Mutating a nanobody against an Spx/MgsR family regulator

The target is a transcriptional regulator of the Spx/MgsR family from Zoogloeaceae, and the sequence used here may be a single domain of it. The binding site is a largely helical surface, rich in alanine, with a few acidic side chains among the small nonpolar ones.

Target sequence: MPTTIHGIRNCDTMKKTFAWFDGAGVAYQLHDYKKAGVDAATLARWCEKLGWEALVNKRGTTWRRLPPEQQAIADTAAAIALMQAQPSLIRRPVVEFADGGLVVGLDTEAFERHNRGRAQPPAGTPDTPR

The binder is a nanobody (VHH) with this starting sequence: QVQLVESGGGLVQVGGSLRLSCVVSGSIGKYYVMGWYRQAPGKRREMVADILSEDVTRYAGSVKGRFTISRDNAKKTSYLQMNNVKPEDTGVYYCRLVSGRIYWGQGTQVTVSS

A model of the two together, with the target as the first chain:
Amino acid sequence: MPTTIHGIRNCDTMKKTFAWFDGAGVAYQLHDYKKAGVDAATLARWCEKLGWEALVNKRGTTWRRLPPEQQAIADTAAAIALMQAQPSLIRRPVVEFADGGLVVGLDTEAFERHNRGRAQPPAGTPDTPR
Amino acid sequence: QVQLVESGGGLVQVGGSLRLSCVVSGSIGKYYVMGWYRQAPGKRREMVADILSEDVTRYAGSVKGRFTISRDNAKKTSYLQMNNVKPEDTGVYYCRLVSGRIYWGQGTQVTVSS
Repeated sequence: MPTTIHGIRNCDTMKKTFAWFDGAGVAYQLHDYKKAGVDAATLARWCEKLGWEALVNKRGTTWRRLPPEQQAIADTAAAIALMQAQPSLIRRPVVEFADGGLVVGLDTEAFERHNRGRAQPPAGTPDTPR
Repeated sequence: QVQLVESGGGLVQVGGSLRLSCVVSGSIGKYYVMGWYRQAPGKRREMVADILSEDVTRYAGSVKGRFTISRDNAKKTSYLQMNNVKPEDTGVYYCRLVSGRIYWGQGTQVTVSS
């Protein structure tokens, strides 16, 4: 089960995320929300682990342009319907690790914790900090 | 104009079965979620089940294994099959639709008697 990075490819935060994983030598697959969408089963799994509040991006123009009734997200079912209809409202990155860990946002400390044992360190540096 | 019409409520004996239906009329978006909530007298409305897609369903712990939610996308209809009903299942059952907005049905009474 390879690490999967979910998001929108042409976003500054995503570019930084790719750079971090590339520099760490950790293989990953990209799931591009714009290209493939996000199915209900995936969103339900993420919401079960994190809560929908952790997944909805309320900081962008897409959110601010929503009608008030769509901004009034009452529960997980409403959040999933909204995120499926408008994937740009899903926070990015969402990183799904091989160990089952799920991290939202560019959180390199969390990335380090979940990637232990997956990166191949350079020869001669068995315990390099960072 | 979107409207939700519940049917199938009524009196059922403990251990019996009942099937609720909810039909959506009007135009709704491509992505929508249907669900069933219930309210007993003096209590808050609580989630019973929802169906996020044909293959993704969720249930309240108190009804797992006894109730089954399903949907027919062509008919824009949701079903709640209630098996092995208990006195605590008594209440008004509301159909809920999320499609851009949240819509509620008028409710249908379910009464479980011994």

Residues are numbered sequentially along each chain, not by an antibody scheme. All the structures and binding effects described here come from computation, and none has been measured at the bench.

At the start, all three of the binder's complementarity-determining regions (CDRs) meet the target. In CDR1, Y31 rests on target Q84 and A85, and V33 on target A77 and A81. In CDR2, L52 meets target A77, V56 covers target A40 and A41, and R58 lies against target T76. In CDR3, R96 forms a salt bridge with target D75, V98 sits on target A78, and R101 lies along target E69. Y37, from the binder's framework, also hydrogen bonds to target D75.

Step 1. The mutation I102Y replaces a CDR3 isoleucine that only grazes target A74. For this variant, predicted binding deteriorates sharply. The binder can no longer be placed on the target with confidence, so there are no new contacts to explain the loss. The starting design stays.

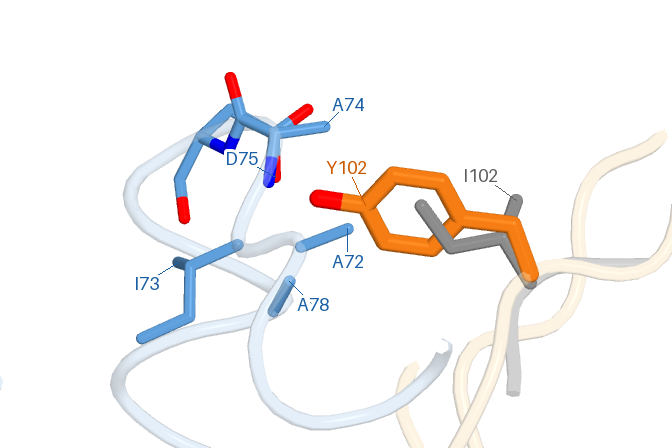
I102Y is laid onto the earlier design's pose near target A74, D75 and A78, with the old side chain gray, the new one orange and target residues blue. Each close-up shows one of several predicted models, with close polar atoms joined by dashes; the description keeps to bonds found in a majority of the models.

Step 2. R58M changes the CDR2 arginine that lies against target T76. When you put R58M into the binder, predicted affinity rises. The methionine settles on target A77, binder D50 also gains contact with that alanine, and binder L52 moves from it to target I80. A flexible, uncharged side chain probably suits this nonpolar patch better than arginine does. R58M is carried forward.

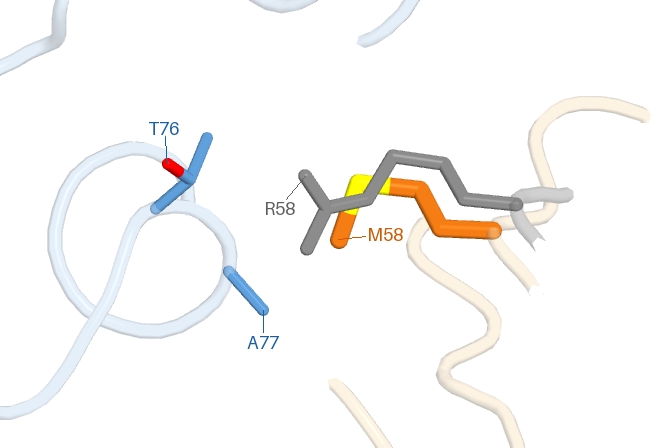
R58M is shown beside target T76 and A77.

Step 3. V98Y puts a large aromatic residue in place of the CDR3 valine on target A78. If V98Y is applied, binding is expected to go down relative to the best design so far. The tyrosine keeps target A78 and reaches A81, but binder R101 loses target E69. The added bulk may displace the rest of the loop. Valine stays.

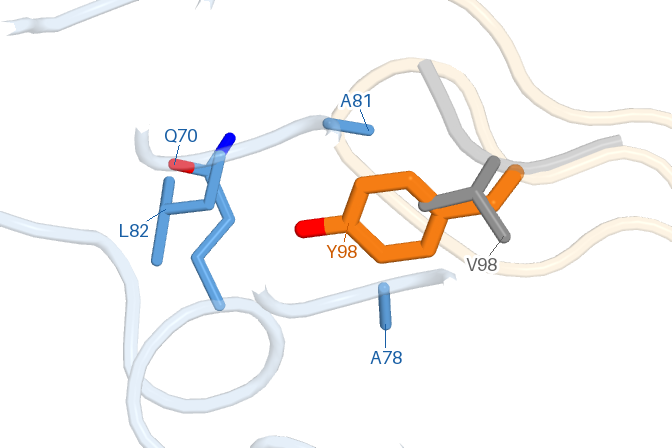
V98Y is shown with target Q70, A78, A81 and L82.

Step 4. V56I adds one carbon to the CDR2 valine covering target A40 and A41. The computed verdict on V56I is reduced binding. Isoleucine retains only target A41, which suggests that valine already fits these alanines and a longer branch sits less evenly. The mutation is dropped.

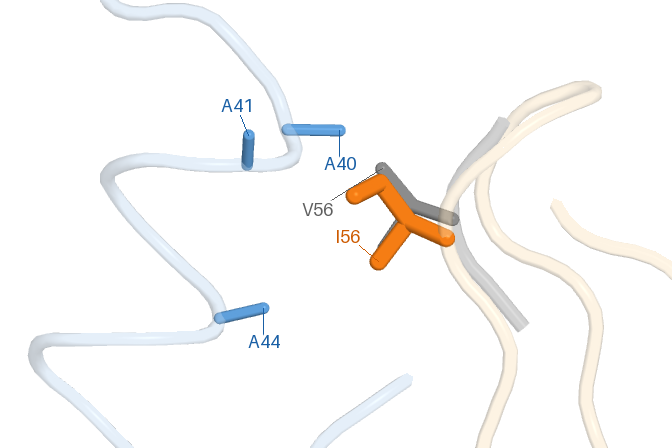
V56I is shown with target A40, A41 and A44.

Step 5. D50L/I102P changes both the CDR2 aspartate against target A77 and the CDR3 isoleucine that brushes target A74. For this variant, modelled binding deteriorates greatly. The leucine contacts target T76 and A77, the proline just reaches target E69, and the whole pose shifts. Binder Y37 gains packing against target D75, binder M58 trades target A77 for A44 and T76, and binder Y31 loses target Q84. Proline may distort CDR3, or leucine may push the binder aside, but their effects cannot be separated. Neither is kept.

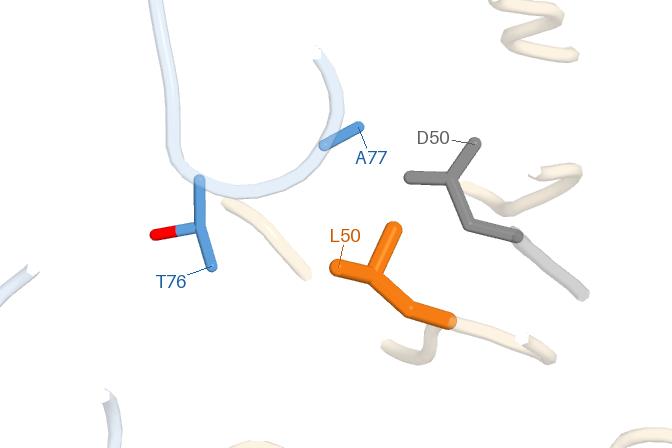
D50L is shown beside target T76 and A77.

Step 6. I102Y again replaces the isoleucine grazing target A74, now in a binder carrying R58M. When you put it into this design, predicted affinity rises. The tyrosine lies against target E69, A74 and A78, hydrogen bonds to the backbone of target A74, and makes a backbone hydrogen bond with target E69. Binder M58 moves from target A77 to T76. The ring seems to cover surface that isoleucine left unused. Only R58M distinguishes this variant from the one in step 1, so the value of a mutation can depend on a residue in another loop. I102Y is carried forward.

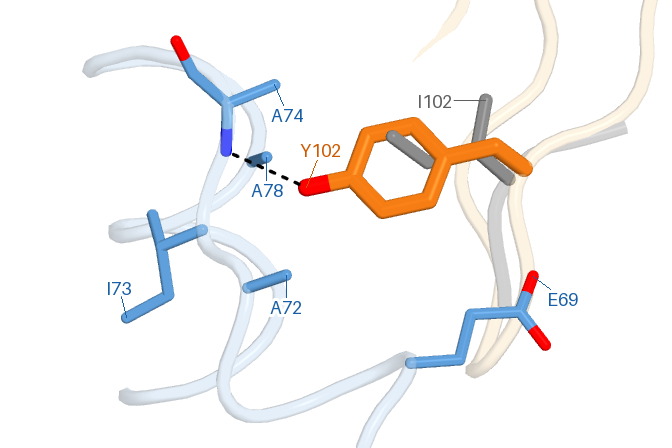
I102Y is shown with target E69, A72, I73, A74 and A78.

Step 7. R96K exchanges one positive residue for another at the CDR3 salt bridge to target D75. If R96K is applied, binding is predicted to go down steeply, and no reliable pose emerges. Charge alone is apparently insufficient: arginine reaches farther than lysine, and its flat guanidinium group can offer a carboxylate paired hydrogen bonds. Arginine stays.

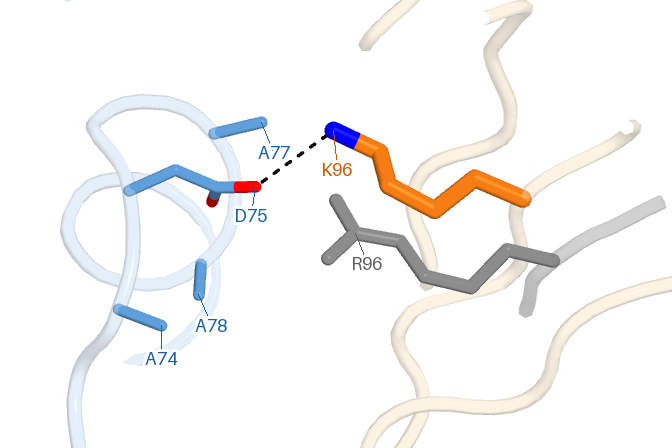
R96K is shown with target A74, D75, A77 and A78.

Step 8. L52F enlarges the CDR2 leucine resting on target I80. The computed verdict is greatly reduced binding. Phenylalanine touches target A40 and A77 as well as I80, while binder V33 loses target A77. The rigid ring may crowd its neighbor off the helix, so touching more of the target need not mean fitting better. L52F is dropped.

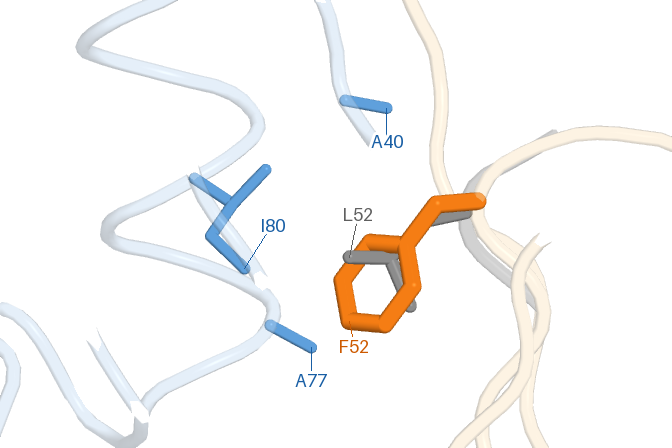
L52F is shown among target A40, A77 and I80.

Step 9. L52T/R101S shortens that same leucine on target I80, along with the CDR3 arginine that now both lies against target E69 and forms a salt bridge with it. For this variant, predicted binding improves. The threonine meets target A40, and the serine hydrogen bonds to target E69. Binder E54 comes up against target D39 and A40 and hydrogen bonds to the latter's backbone. In exchange, binder V33 loses target A81, binder M58 loses target T76, and binder Y102 loses its backbone hydrogen bond with target E69. Smaller side chains may let the loops settle closer, though neither mutation can be credited alone. Both are carried forward.

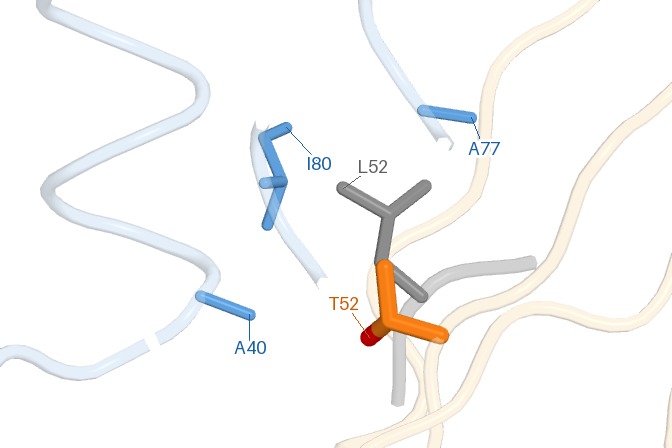
L52T is shown among target A40, A77 and I80.

Step 10. R96N puts a short, neutral amide in place of the arginine paired with target D75. When you put R96N into the binder, predicted affinity falls a long way, and its placement on the target becomes uncertain. Together with step 7, this suggests that the position needs arginine's particular combination of reach, shape and charge. The best design so far is unchanged.

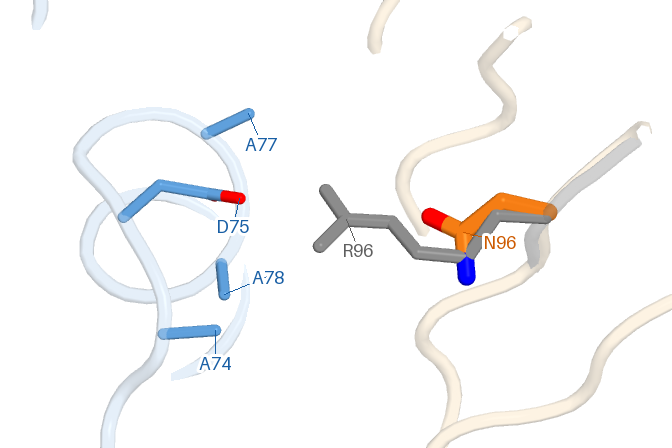
R96N is laid onto the earlier design's pose near target A74, D75, A77 and A78.

Step 11. Y31M replaces the CDR1 tyrosine lying on target Q84 and A85. If Y31M is applied, binding is expected to go down sharply. The prediction yields no dependable arrangement of the two proteins. One possible reason is that a flexible methionine cannot supply the broad, flat face of the ring. Tyrosine stays.

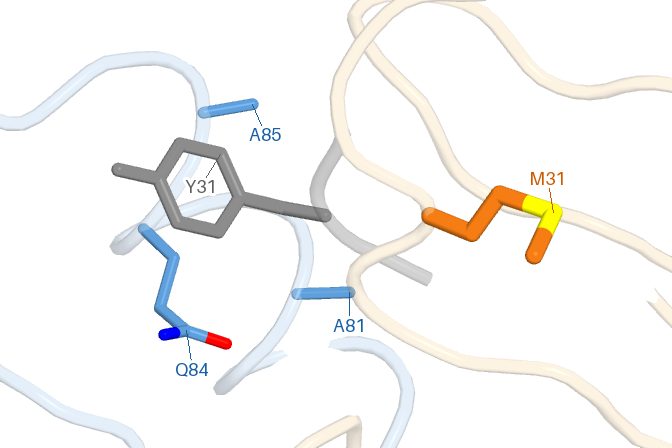
Y31M is shown with target A81, Q84 and A85.

Step 12. Y102V changes the CDR3 tyrosine that covers target A74 and A78 and hydrogen bonds to the A74 backbone. The modelled verdict is reduced binding. Valine makes no lasting contact with the target, probably because it is too short and has no hydroxyl to offer. The mutation is dropped.

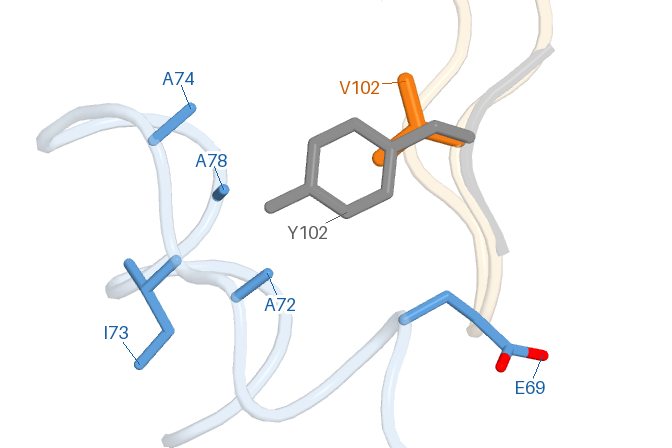
Y102V is shown with target E69, A72, I73, A74 and A78.

Step 13. S99N alters a CDR3 serine that has no consistent contact with the target. For the S99N variant, predicted binding improves. Asparagine itself only skims target A81, but binder V98 gains target A77, and binder Y102 adds a hydrogen bond to the backbone of target A72. Binder D50 no longer sits close to the like charge of target D75, while binder M58 leaves target A77. The benefit is probably indirect, through a small adjustment in how the loops sit. S99N is carried forward.

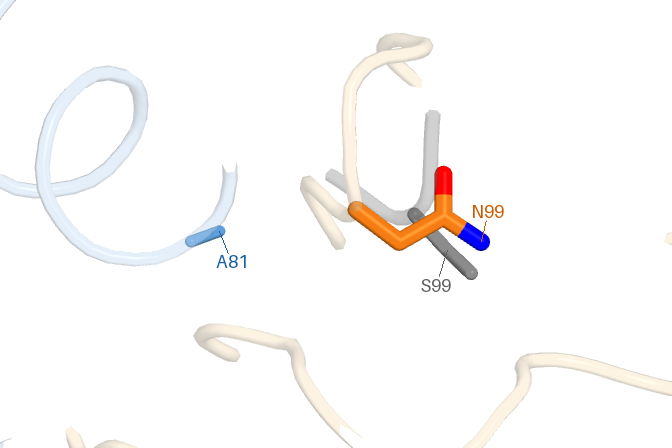
S99N is shown beside target A81.

Step 14. Y32V/E54F replaces a CDR1 tyrosine in faint contact with target A81, and the CDR2 glutamate that rests on target A40 and hydrogen bonds to its backbone and to target Q84. When you put both into the binder, predicted affinity falls steeply. Valine finds no stable contact, phenylalanine only brushes target Q84, and binder V98 loses target A77. Losing the glutamate's hydrogen bonds is a plausible cause, although the CDR1 change may also contribute. Neither is kept.

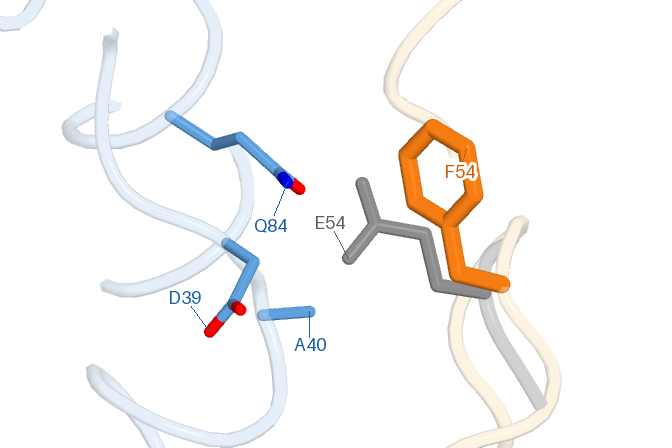
E54F is shown with target D39, A40 and Q84.

Step 15. S101N lengthens the CDR3 serine that hydrogen bonds to target E69. If S101N is applied, binding is predicted to stay roughly flat. Asparagine bonds to the neighboring target Q70 instead, apparently trading one polar contact for another of similar worth. The best design so far keeps serine.

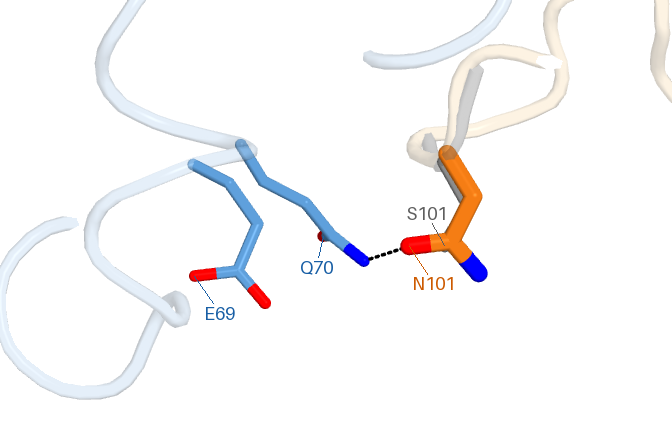
S101N is shown beside target E69 and Q70.

Step 16. Y31I puts a branched aliphatic side chain in place of the tyrosine on target Q84 and A85. The computed verdict is much weaker binding. Isoleucine has no sustained contact with the target. Binder Y32 moves onto target A81 and A85 and binder M58 regains target A77, but binder V98 loses target A77 and A78. As with methionine, nonpolar character alone seems unable to replace the tyrosine, and here the disturbance reaches CDR3. Y31I is dropped.

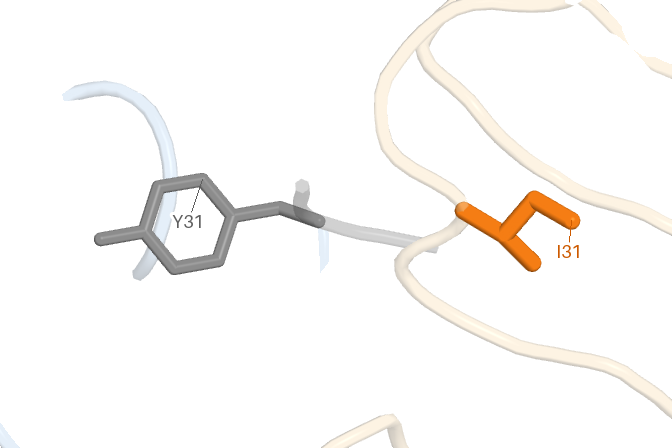
Y31I is shown with the old binder laid onto the new pose and no target residue near enough to draw.

Step 17. Y32H/Y102G changes two binder tyrosines: Y32 grazes target A81, while Y102 covers target A74 and A78 and hydrogen bonds to the target backbone at A72 and A74. For this variant, predicted binding deteriorates severely. Neither new residue holds a contact, binder D50 loses target A77, and binder S101 loses its hydrogen bond to target E69. Glycine removes a well-connected side chain and may loosen CDR3, but histidine's share of the loss is unknown. Both tyrosines stay.

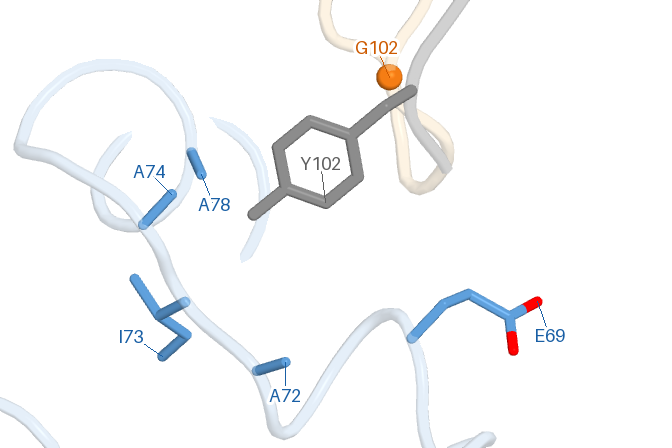
Y102G is shown with target E69, A72, I73, A74 and A78.

Step 18. Y102V returns with S99N now present, replacing a tyrosine that lies on target A74 and A78 and bonds to the target backbone at both A72 and A74. When you put it into the binder, predicted affinity falls. Valine again fails to engage the target, and binder D50 and V98 both lose target A77. The tyrosine may therefore help seat other residues as well as making its own contacts. Y102V is dropped.

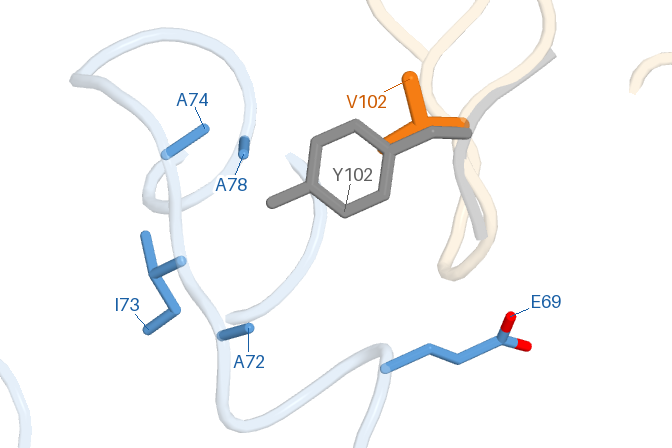
Y102V, in the design carrying S99N, is shown with target E69, A72, I73, A74 and A78.

The best design overall is the one from step 13, carrying L52T/R58M/S99N/R101S/I102Y. It is predicted to bind far better than the starting nanobody, and its interface is modelled with confidence.

Final sequence: QVQLVESGGGLVQVGGSLRLSCVVSGSIGKYYVMGWYRQAPGKRREMVADITSEDVTMYAGSVKGRFTISRDNAKKTSYLQMNNVKPEDTGVYYCRLVNGSYYWGQGTQVTVSS

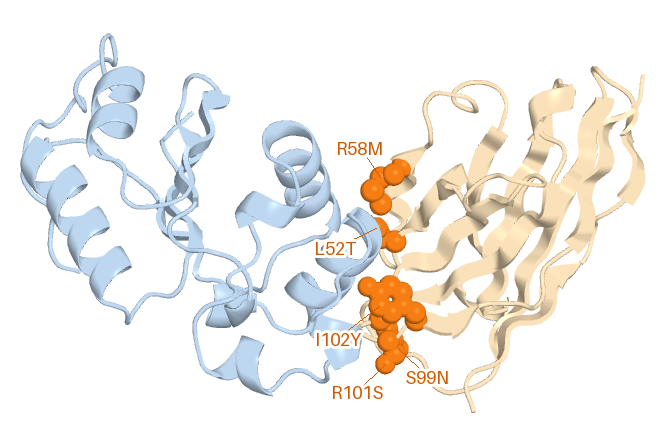
The final complex is shown with the target pale blue, the binder pale orange and the side chains that differ from the start as orange spheres.

Against this target, the predictions favor an interface built on binder R96, Y31 and Y102. Arginine at 96 pairs with target D75, supported by binder Y37, and neither lysine nor asparagine substitutes for it. Tyrosine at 31 covers target Q84 and A85, where methionine and isoleucine fare much worse. Tyrosine at 102 combines packing on target A74 and A78 with hydrogen bonds to the target's loop backbone, although its benefit appears only once binder position 58 is methionine rather than arginine.

Around these, the predictions favor modest nonpolar side chains on the alanine-rich helices: binder V56 on target A40 and A41, binder V98 on target A77 and A78, and binder M58, which ends up on target I80. Small polar residues suit binder positions 52 and 101, which improve as a pair, and asparagine does about as well as serine at 101. Asparagine at binder position 99 seems to help indirectly, and the hydrogen bonds of binder E54 look worth preserving, though it is never mutated alone. The changes to avoid are added bulk at binder positions 52, 56 and 98, and the loss of the arginine or either of the two main tyrosines. On this surface, a larger side chain can gain contacts of its own while costing a neighbor its place.